Designing a minibinder against an FkbM methyltransferase domain protein

The target is a methyltransferase FkbM domain-containing protein, possibly one domain of a longer chain. Its site combines a largely hydrophobic strand with neighbouring helices and a lysine-rich C-terminal stretch.

Target sequence: MTFYSSHEQDKFLEMNVFKGLKNGTFVDVGAHDGVSINNTLYFEKSNNWKGINIEPNIDVYNALKTNRPECINLNCAVSVKDGTAEFILNKGYTEMISGLKESFDPRHVNRLNEEKKKFGGTSETVIVNTKRLETIFDDYKMKNIHYLSIDVEGAEFDVIKSIDFDKVFIDVICFEVNYEDSGVPIILYLQEKNYLIIFKLLDIIMIHKNSKFYVKNNIETYMLKVKDKPKK

Starting binder, a helical protein of 82 residues: MSLFEKMVKLFEKLSKKGMNEENIVSYLFLTLVEIFLPGPNREERKKLAVKFLDEGNEELKEEIMEFVMEVKEEYLKRKAKQ

The two are predicted to dock like this:
């Protein structure tokens, strides 16, 4: 088996959650070129899953279309509103830290400036189209999603807030956390939407407690084993 | 500061922010899995963590969870004194 995620999120989900599920569905927010350090490619190639890839960077998006031609590929950013927004487009060494200007953490701005000084590269601000995930899900009639992957360099909470959880059921949500404390607000929000943590290494993976894949989670199993042990 | 005290303080911090006990237990368990695995860098430790969660030593997983539950008990004890 060949896995593609930078932190083995796809391997974890295959081995512990979906366990060979065929013909599932994914949404990949921040899909980049669709093959490099990619969270959904494994499921498409190995398990015949279908899905939507979303990438605002036009040069990277052109590669995405070439690399993932059987997916729906969208050239936009996901945000709290449909419209347009400023996007920091980095070229060269810092390309991977491109993102919506309004969503950048100050530590991310500092990282970008330090890496440009050290390794070169250029930055420019461009205008990109934005859509809520609710709008995208409505447009493509998505009501049930197995796997939502979010990696957008600081906009993760805005992506999640753009979902109408009353219209769609999502089994598993994975979101990247670039800074130690930025994940907790998202965990709290998804907790209120009935999600539970099942993986946390840099990226955080949460599963809906009503998902049919939840009951067999290793953490829940060990919690029950410890709770039932005699106290002596 | 001991690891146990660090984890009690982390439990307190997450609880004050509104995280429920189930998610705090998971958060602490997964944090400890990452910390305990030997690797030269964080990337390698993460690969080892996935392998450990998938196929690793069951007794060690149970021991880590026992530690987390002791942390929870200490947190609840301190909270009750207030």
């Amino acid at each position: 088996m060949t896995f593609y995620s930078s932190h083995e999120q796809d391997k974890f989900l295959e081995m512990n959650v979906f366990k060979g599920l065929k013909n599932g569905t994914f949404v990949d927010v921040g899909a980049h070129d669709g093959v490099s350090i990619n969270n959904t490619l494994y499921f498409e190639k190995s398990n015949n899953w279908k899905g939507i890839n979303i990438e605002p960077n036009i040069d990277v998006y052109n590669a995405l279309k070439t690399n993932r031609p059987e997916c729906i590929n969208l050239n936009c950013a996901v945000s709290v509103k449909d419209g347009t927004a400023e996007f920091i487009l980095n070229k060269g060494y810092t390309e991977m830290i491109s993102g919506l200007k309004e969503s950048f953490d100050p530590r991310h701005v500092n990282r970008l400036n330090e890496e440009k000084k050290k390794f070169g590269g250029t930055s420019e601000t461009v205008i990109v189209n934005t859509k809520r995930l609710e709008t995208i899900f409505d447009d493509y009639k998505m009501k049930n999603i197995h796997y939502l992957s979010i990696d957008v360099e600081g906009a993760e909470f805005d992506v999640i807030k753009s979902i109408d959880f009353d219209k769609v059921f999502i089994d598993v949500i994975c979101f990247e956390v670039n800074y130690e404390d930025s994940g907790v607000p998202i965990i709290l929000y998804l907790q209120e939407k009935n999600y539970l943590i099942i993986f946390k290494l840099l990226d955080i993976i949460m599963i809906h407690k009503n998902s049919k894949f939840y009951v067999k989670n290793n953490i829940e199993t060990y919690m029950l084993k410890v709770k039932d042990k005699p106290k002596k | 500061m001991s690891l146990f005290e660090k984890m009690v303080k982390l439990f307190e911090k997450l609880s004050k922010k509104g995280m429920n006990e189930e998610n705090i237990v998971s958060y602490l368990f997964l944090t400890l899995v990452e910390i305990f695995l030997p690797g030269p860098n964080r990337e390698e430790r993460k690969k080892l963590a996935v392998k450990f969660l998938d196929e690793g030593n069951e007794e060690l997983k149970e021991e880590i969870m026992e530690f987390v539950m002791e942390v929870k008990e200490e947190y609840l004890k301190r909270k009750a004194k207030q």

All structures and binding outcomes here come from computation, not measurement. Each variant is made from and compared with the best design so far, called the reference. Mutations are always in the binder. Residues numbered above 82 are the target's, and lower numbers are the binder's unless marked otherwise.

1. Q: Tyr27 rests against target Ile187, Ile197 and Lys200, while Asp54 grazes target Met15 and Asn16. Does mutating tyrosine 27 to isoleucine and aspartate 54 to glutamate make the association less stable? A: Yes, it is predicted to be far less stable. Ile27 misses Ile187, Thr31 loses its hydrogen bond to Lys200, and Glu54 sits near target Glu8. Lost contacts and charge repulsion may both contribute.

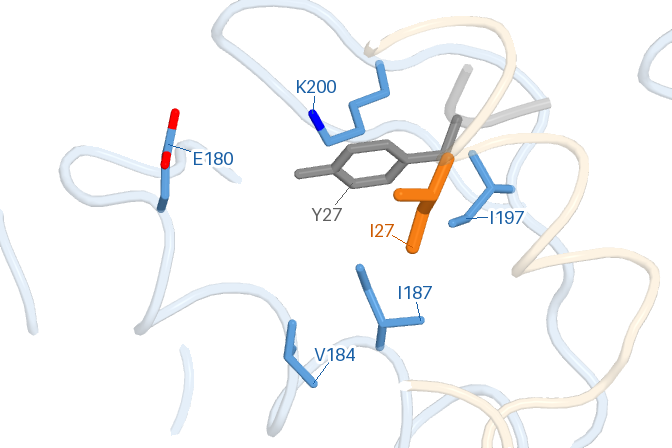
Tyrosine 27 to isoleucine beside target Ile187, Ile197 and Lys200, with the old side chain gray, the new one orange and target residues blue. The close-ups each come from a single predicted structure, whose polar contacts are dashed; the discussion ignores those that don't recur across predictions.

2. Q: Loop residues Gly18 and Asn20 both hydrogen-bond to target Gln191. Is mutating glycine 18 to histidine and asparagine 20 to leucine likely to gain or lose affinity? A: A large loss is predicted. No reliable binding arrangement emerges. Leucine cannot form asparagine's side-chain hydrogen bond, and the loop may need glycine's flexibility.

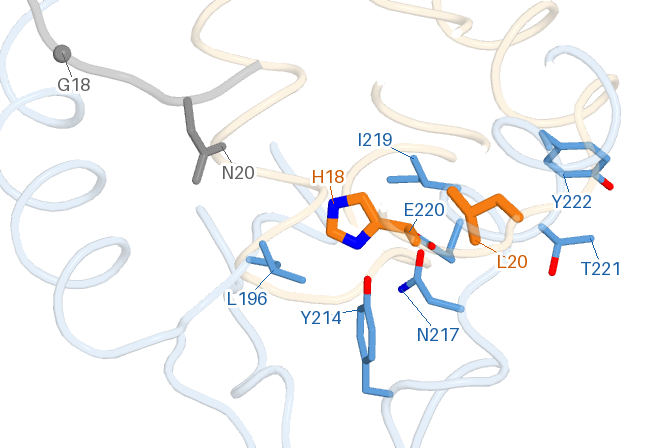
Glycine 18 to histidine and asparagine 20 to leucine, overlaid on the reference pose, with target Leu196, Tyr214 and Ile219.

3. Q: Asn23 hydrogen-bonds to target Gln191 and the Ile197 backbone, and Lys61 to Tyr222. Does mutating asparagine 23 to tryptophan and lysine 61 to isoleucine hurt or help binding? A: It hurts predicted binding badly. The binder's placement becomes uncertain, perhaps because bulky tryptophan cannot fit where asparagine meets the strand.

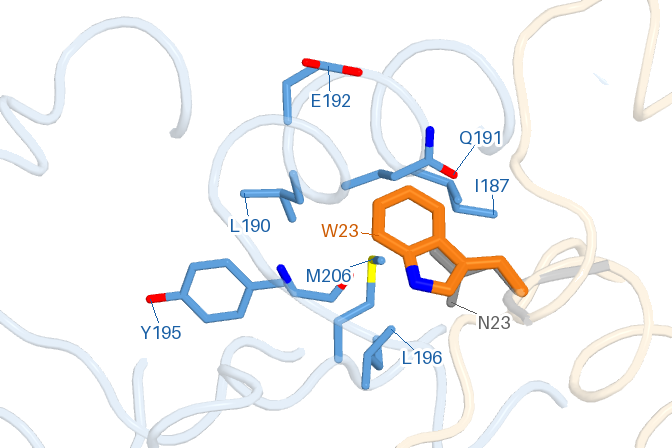
Asparagine 23 to tryptophan, overlaid on the reference pose, with target Gln191, Tyr195 and Leu196.

4. Q: Met19 nestles against target Ile187 and Leu188, and Glu58 hydrogen-bonds to Tyr222. Would I regret ordering methionine 19 to lysine with glutamate 58 to proline? A: Probably; predicted binding gets far worse. No dependable complex results. Lysine brings charge to a hydrophobic patch and proline may disturb helix 4, so either could be responsible.

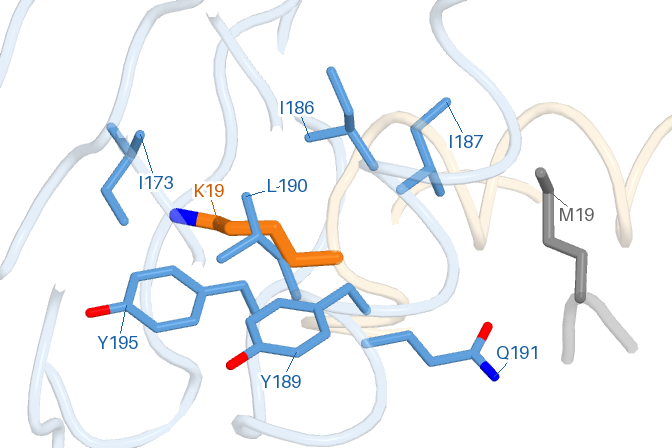
Methionine 19 to lysine, overlaid on the reference pose, with target Ile187, Leu190 and Gln191.

5. Q: In helix 2, Tyr27 lies against target Lys200 and nearby isoleucines, while Thr31 hydrogen-bonds to that lysine. Does mutating tyrosine 27 to methionine and threonine 31 to serine destabilize the association? A: Yes, modelled stability falls sharply. Met27 keeps the same partners, but Ser31 hardly reaches Lys200. Losing the rigid ring, the hydrogen bond or both may explain it.

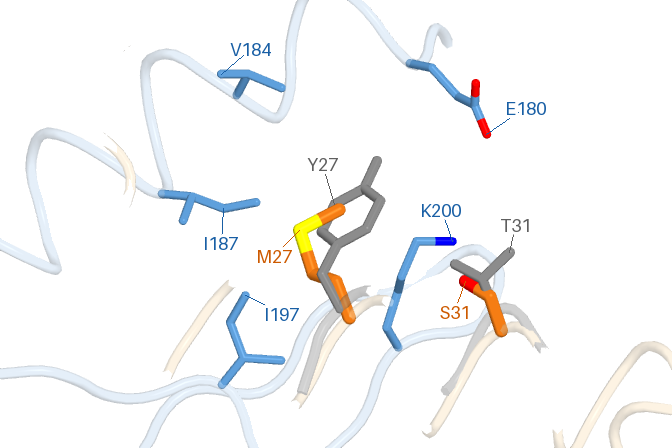
Tyrosine 27 to methionine and threonine 31 to serine, with target Ile187, Ile197 and Lys200.

6. Q: Lys17 skims target Val184 and Leu188, and Tyr27 covers Ile187, Ile197 and Lys200. Should lysine 17 to glutamine with tyrosine 27 to phenylalanine gain or lose affinity? A: Likely neither; predicted affinity holds, and the reference stays. Both positions keep their partners, suggesting that the ring at 27 matters more than its hydroxyl.

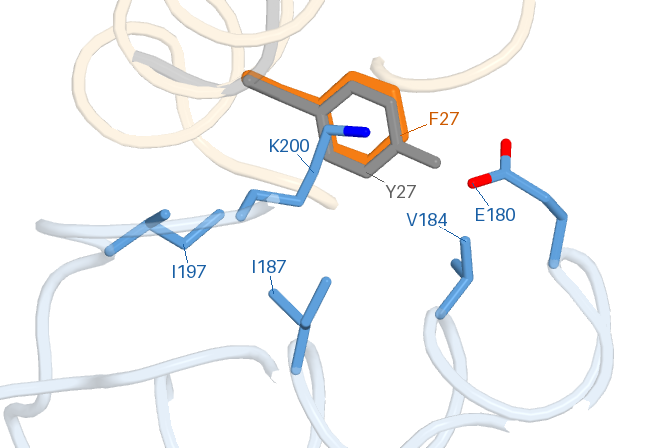
Tyrosine 27 to phenylalanine, with target Ile187, Ile197 and Lys200.

7. Q: The Leu53 backbone hydrogen-bonds to target Asn218, and Met69 touches Val226. Does leucine 53 to histidine with methionine 69 to serine hurt or help? A: Neither, by prediction, so the reference stays. His53 only brushes Met223 and Lys225, and Ser69 has no lasting contact. The original contacts appear dispensable.

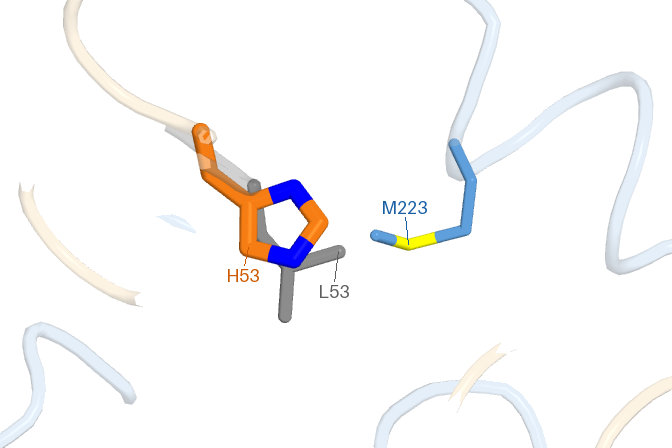
Leucine 53 to histidine near target Met223, with the old binder overlaid on the new pose.

8. Q: Ser26 sits against target Ile197 and Ile219, while Glu62 forms salt bridges with Lys225 and Lys229. Would I regret ordering serine 26 to aspartate with glutamate 62 to arginine? A: Probably; computed binding is far worse. The binder shifts, Asp26 scarcely meets Ile197, and Arg62 lies against Tyr222 and Met223 without the salt bridges. Both new charges seem poorly placed, one among isoleucines and the other near lysines.

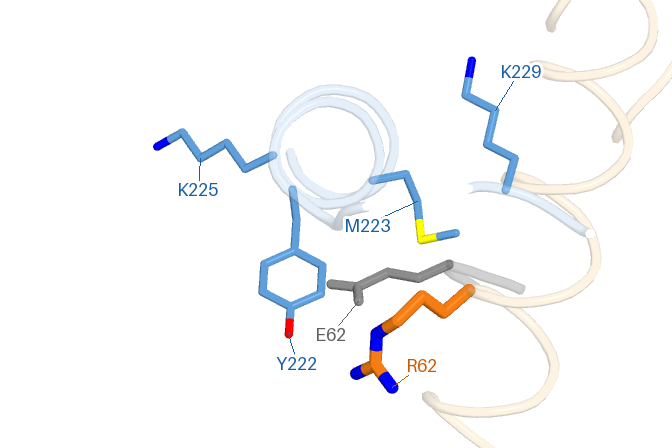
Glutamate 62 to arginine, with target Tyr222, Met223, Lys225 and Lys229.

9. Q: Loop residue Pro38 has no stable target contact, and Ala49 in helix 3 touches Leu201. Does proline 38 to tyrosine with alanine 49 to valine make the association less stable? A: No, it is predicted to become more stable, and this variant becomes the reference. Tyr38 stays off the interface, Val49 grazes Phe199, and Leu53 now settles against Phe199. Snugger hydrophobic packing may help, but that Leu53 contact also appears in variants 5, 6 and 8, so the contacts leave the gain unexplained.

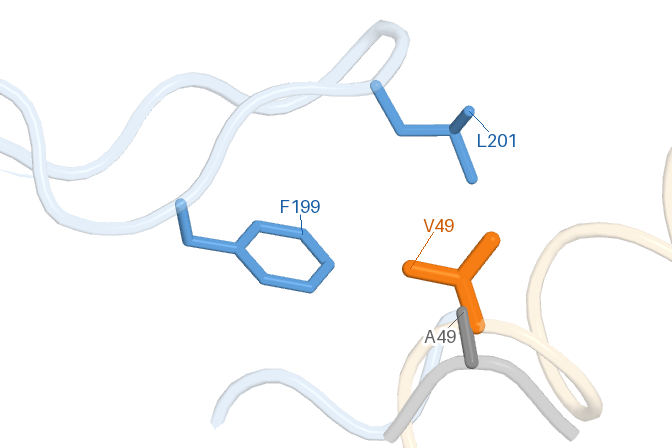
Alanine 49 to valine, with target Phe199 and Leu201.

10. Q: Tyr27 contacts target Ile187, Ile197 and Lys200, and Arg42 leans on Leu202. Is tyrosine 27 to arginine with arginine 42 to methionine likely to gain or lose affinity? A: It is predicted to lose heavily. The binder finds no convincing placement, plausibly because a positive charge at 27 suits neither the isoleucines nor the lysine.

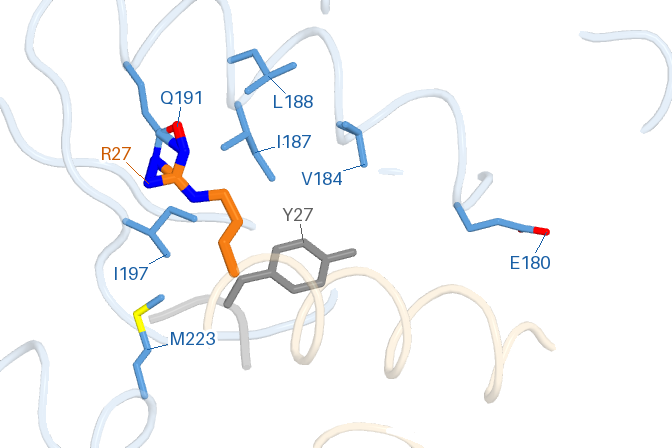
Tyrosine 27 to arginine, with target Val184, Ile187 and Ile197.

11. Q: Asn20 hydrogen-bonds to target Gln191, and Met65 meets Tyr222, Met223 and Val226. Does asparagine 20 to lysine with methionine 65 to tyrosine hurt or help? A: Neither; modelled binding is similar, and the reference stays. Lys20 loses the side-chain hydrogen bond but keeps the backbone one, which may suffice. Tyr65 finds alternative hydrophobic partners in Ile219 and Leu224.

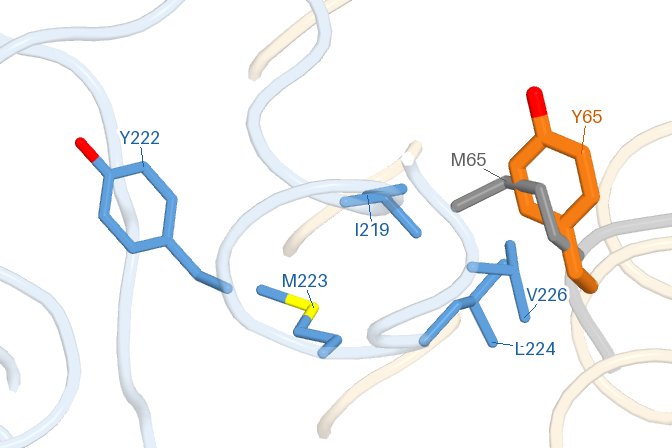
Methionine 65 to tyrosine, with target Ile219, Tyr222, Met223, Leu224 and Val226.

12. Q: Leu30 in helix 2 presses on target Phe199, Lys200 and Ile219, and Arg42 on Leu202. Would I regret ordering leucine 30 to phenylalanine with arginine 42 to asparagine? A: No, predicted binding improves, and both mutations enter the reference. Phe30 keeps leucine's partners and adds Ile198, while Asn42 only skims Leu202. Elsewhere, Tyr27 reaches Val184 and Glu58 gains a salt bridge with Lys225. The larger ring probably covers the strand better, though its effect is not isolated.

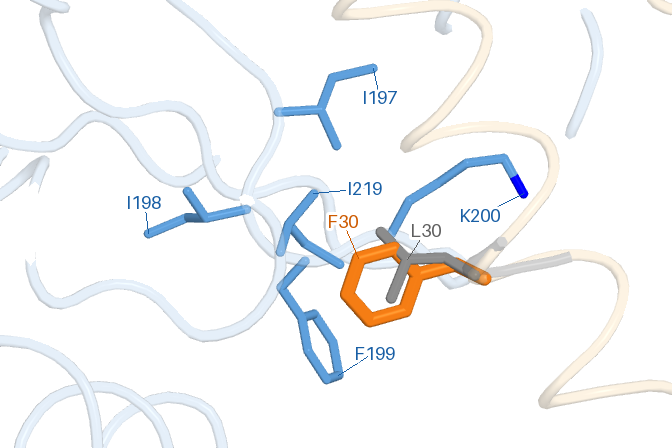
Leucine 30 to phenylalanine, with target Ile198, Phe199, Lys200 and Ile219.

13. Q: Asn42 lightly touches target Leu202, and Met65 rests on Tyr222, Met223 and Val226. Does asparagine 42 to arginine with methionine 65 to leucine destabilize the association? A: No, computed stability is about the same, and the reference stays. In a shifted pose, Arg42 contacts Leu202 and hydrogen-bonds to the Asn178 backbone, while Leu65 meets Ile219 and Glu220. Restoring arginine without evident cost hints that Phe30 matters more in variant 12.

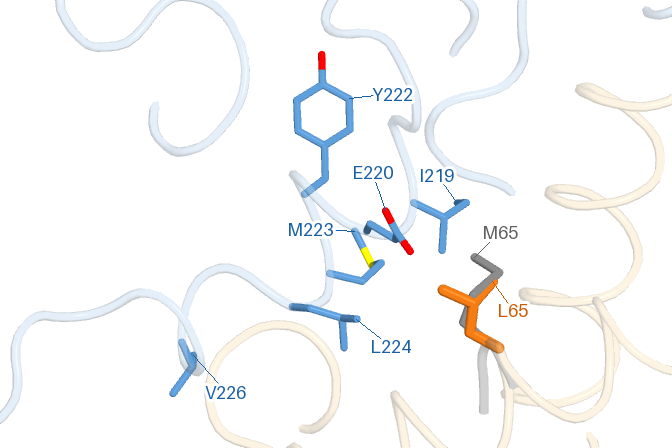
Methionine 65 to leucine, with target Ile219, Glu220, Tyr222 and Met223.

14. Q: Phe30 spans target Ile198, Phe199, Lys200 and Ile219, and in the current reference Val49 touches Leu201. Should phenylalanine 30 to tyrosine with valine 49 to isoleucine gain or lose affinity? A: Likely neither; predicted affinity holds, and the reference stays. The binder shifts, with Ile49 still on Leu201. Tyr30 hydrogen-bonds to the Ile198 backbone but leaves Ile219, so the new bond may merely offset lost packing.

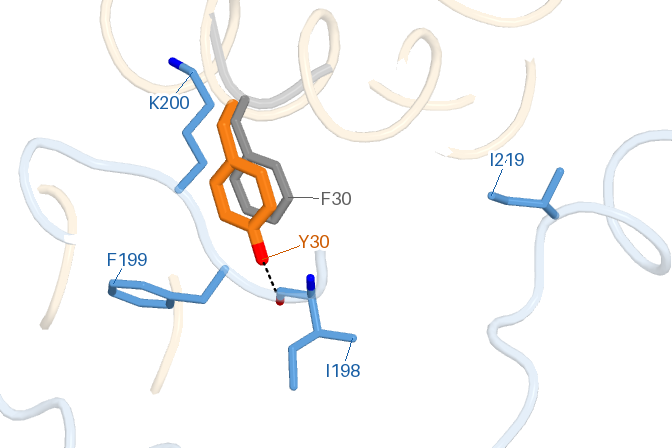
Phenylalanine 30 to tyrosine, with target Ile198, Phe199, Lys200 and Ile219.

15. Q: Asn23 hydrogen-bonds to target Gln191 and the backbones of Tyr195 and Ile197, while Phe30 covers Ile198 through Lys200. Does asparagine 23 to threonine with phenylalanine 30 to leucine hurt or help? A: It hurts predicted binding greatly. Thr23 keeps the Gln191 bond but loses those to the backbone, Ser26 loses its bond to the Ile197 backbone, and Leu30 misses Ile198. Both mutations probably loosen the grip on the strand.

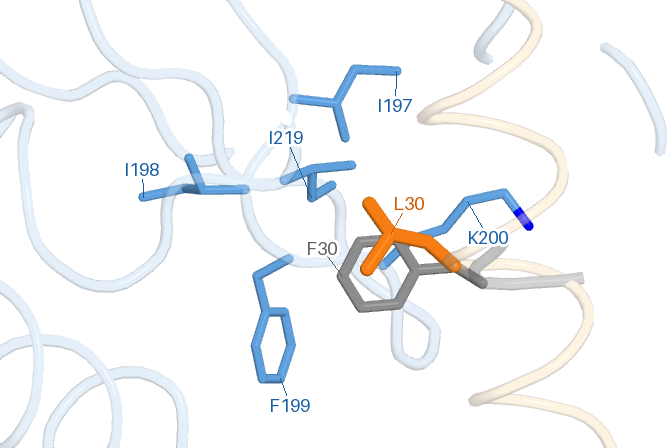
Phenylalanine 30 to leucine, with target Ile197, Ile198, Phe199 and Lys200.

16. Q: Asn20 hydrogen-bonds to target Gln191, while Glu66 touches Val226 and forms a salt bridge with Lys229. Would I regret ordering asparagine 20 to methionine with glutamate 66 to glutamine? A: Probably; expected binding is far worse. No trustworthy pose emerges. As in variant 2, a hydrophobic residue at 20 may upset the loop, though removing the charge at 66 could contribute.

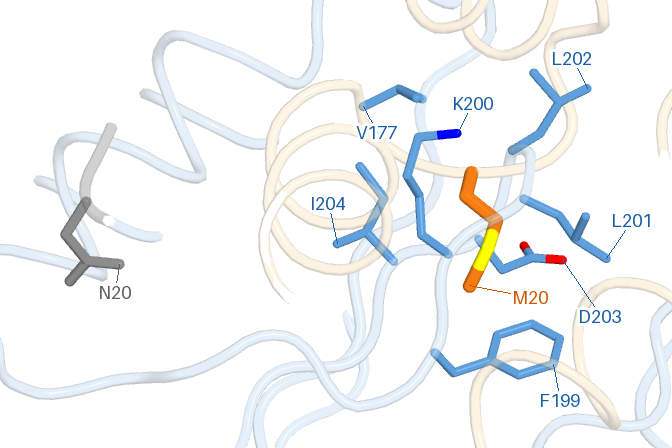
Asparagine 20 to methionine, overlaid on the reference pose, with target Phe199, Lys200, Leu201 and Leu202.

17. Q: Lys61 hydrogen-bonds to target Tyr222, and Glu66 pairs with Lys229. Does lysine 61 to phenylalanine with glutamate 66 to valine make the association less stable? A: No, predicted stability is about the same, and the reference stays. The binder shifts, Phe61 grazes Met223, and Val66 has no persistent contact. This tolerance points toward positions 23 and 20 as the likelier causes in variants 3 and 16.

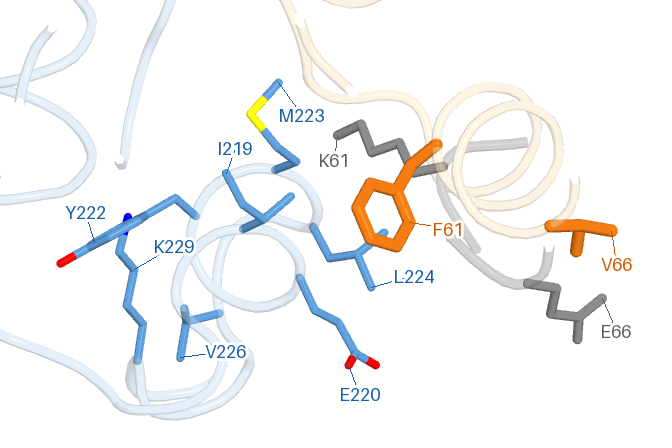
Lysine 61 to phenylalanine and glutamate 66 to valine, with target Tyr222, Met223, Val226 and Lys229.

The best design overall is variant 12, which has a confidently modelled interface and is predicted to bind better than the start. It carries leucine 30 to phenylalanine, proline 38 to tyrosine, arginine 42 to asparagine and alanine 49 to valine.

Final sequence: MSLFEKMVKLFEKLSKKGMNEENIVSYLFFTLVEIFLYGPNNEERKKLVVKFLDEGNEELKEEIMEFVMEVKEEYLKRKAKQ

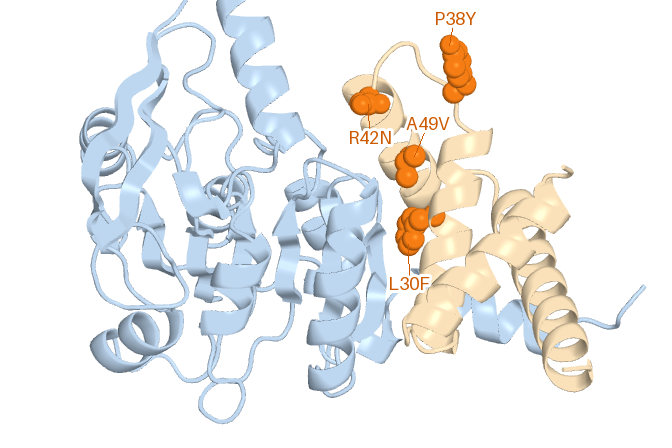
The final complex, with the target pale blue, the binder pale orange and the side chains that differ from the start as orange spheres.

The predictions favor a binder whose helix 2 and preceding loop hold the target strand from Tyr195 to Lys200 and the helix bearing Gln191. They favor aromatic rings, tyrosine or phenylalanine, at 27 and 30, asparagine at 23 to hydrogen-bond with the strand backbone, and a small, uncharged serine at 26. In the loop, they favor keeping Gly18, hydrophobic Met19 and a polar residue at 20. Tyr38 and Val49 are worth keeping together, although the reason is unclear.

Helix 4 appears more forgiving at 61, 65, 66 and 69, but Glu62 is best left acidic, facing the target's lysines. The predictions argue against nonaromatic residues at 27, charges at 19 or 26, hydrophobic residues at 20, tryptophan or threonine at 23, and proline at 58. Because every variant pairs two mutations, each of these single-position preferences remains an inference.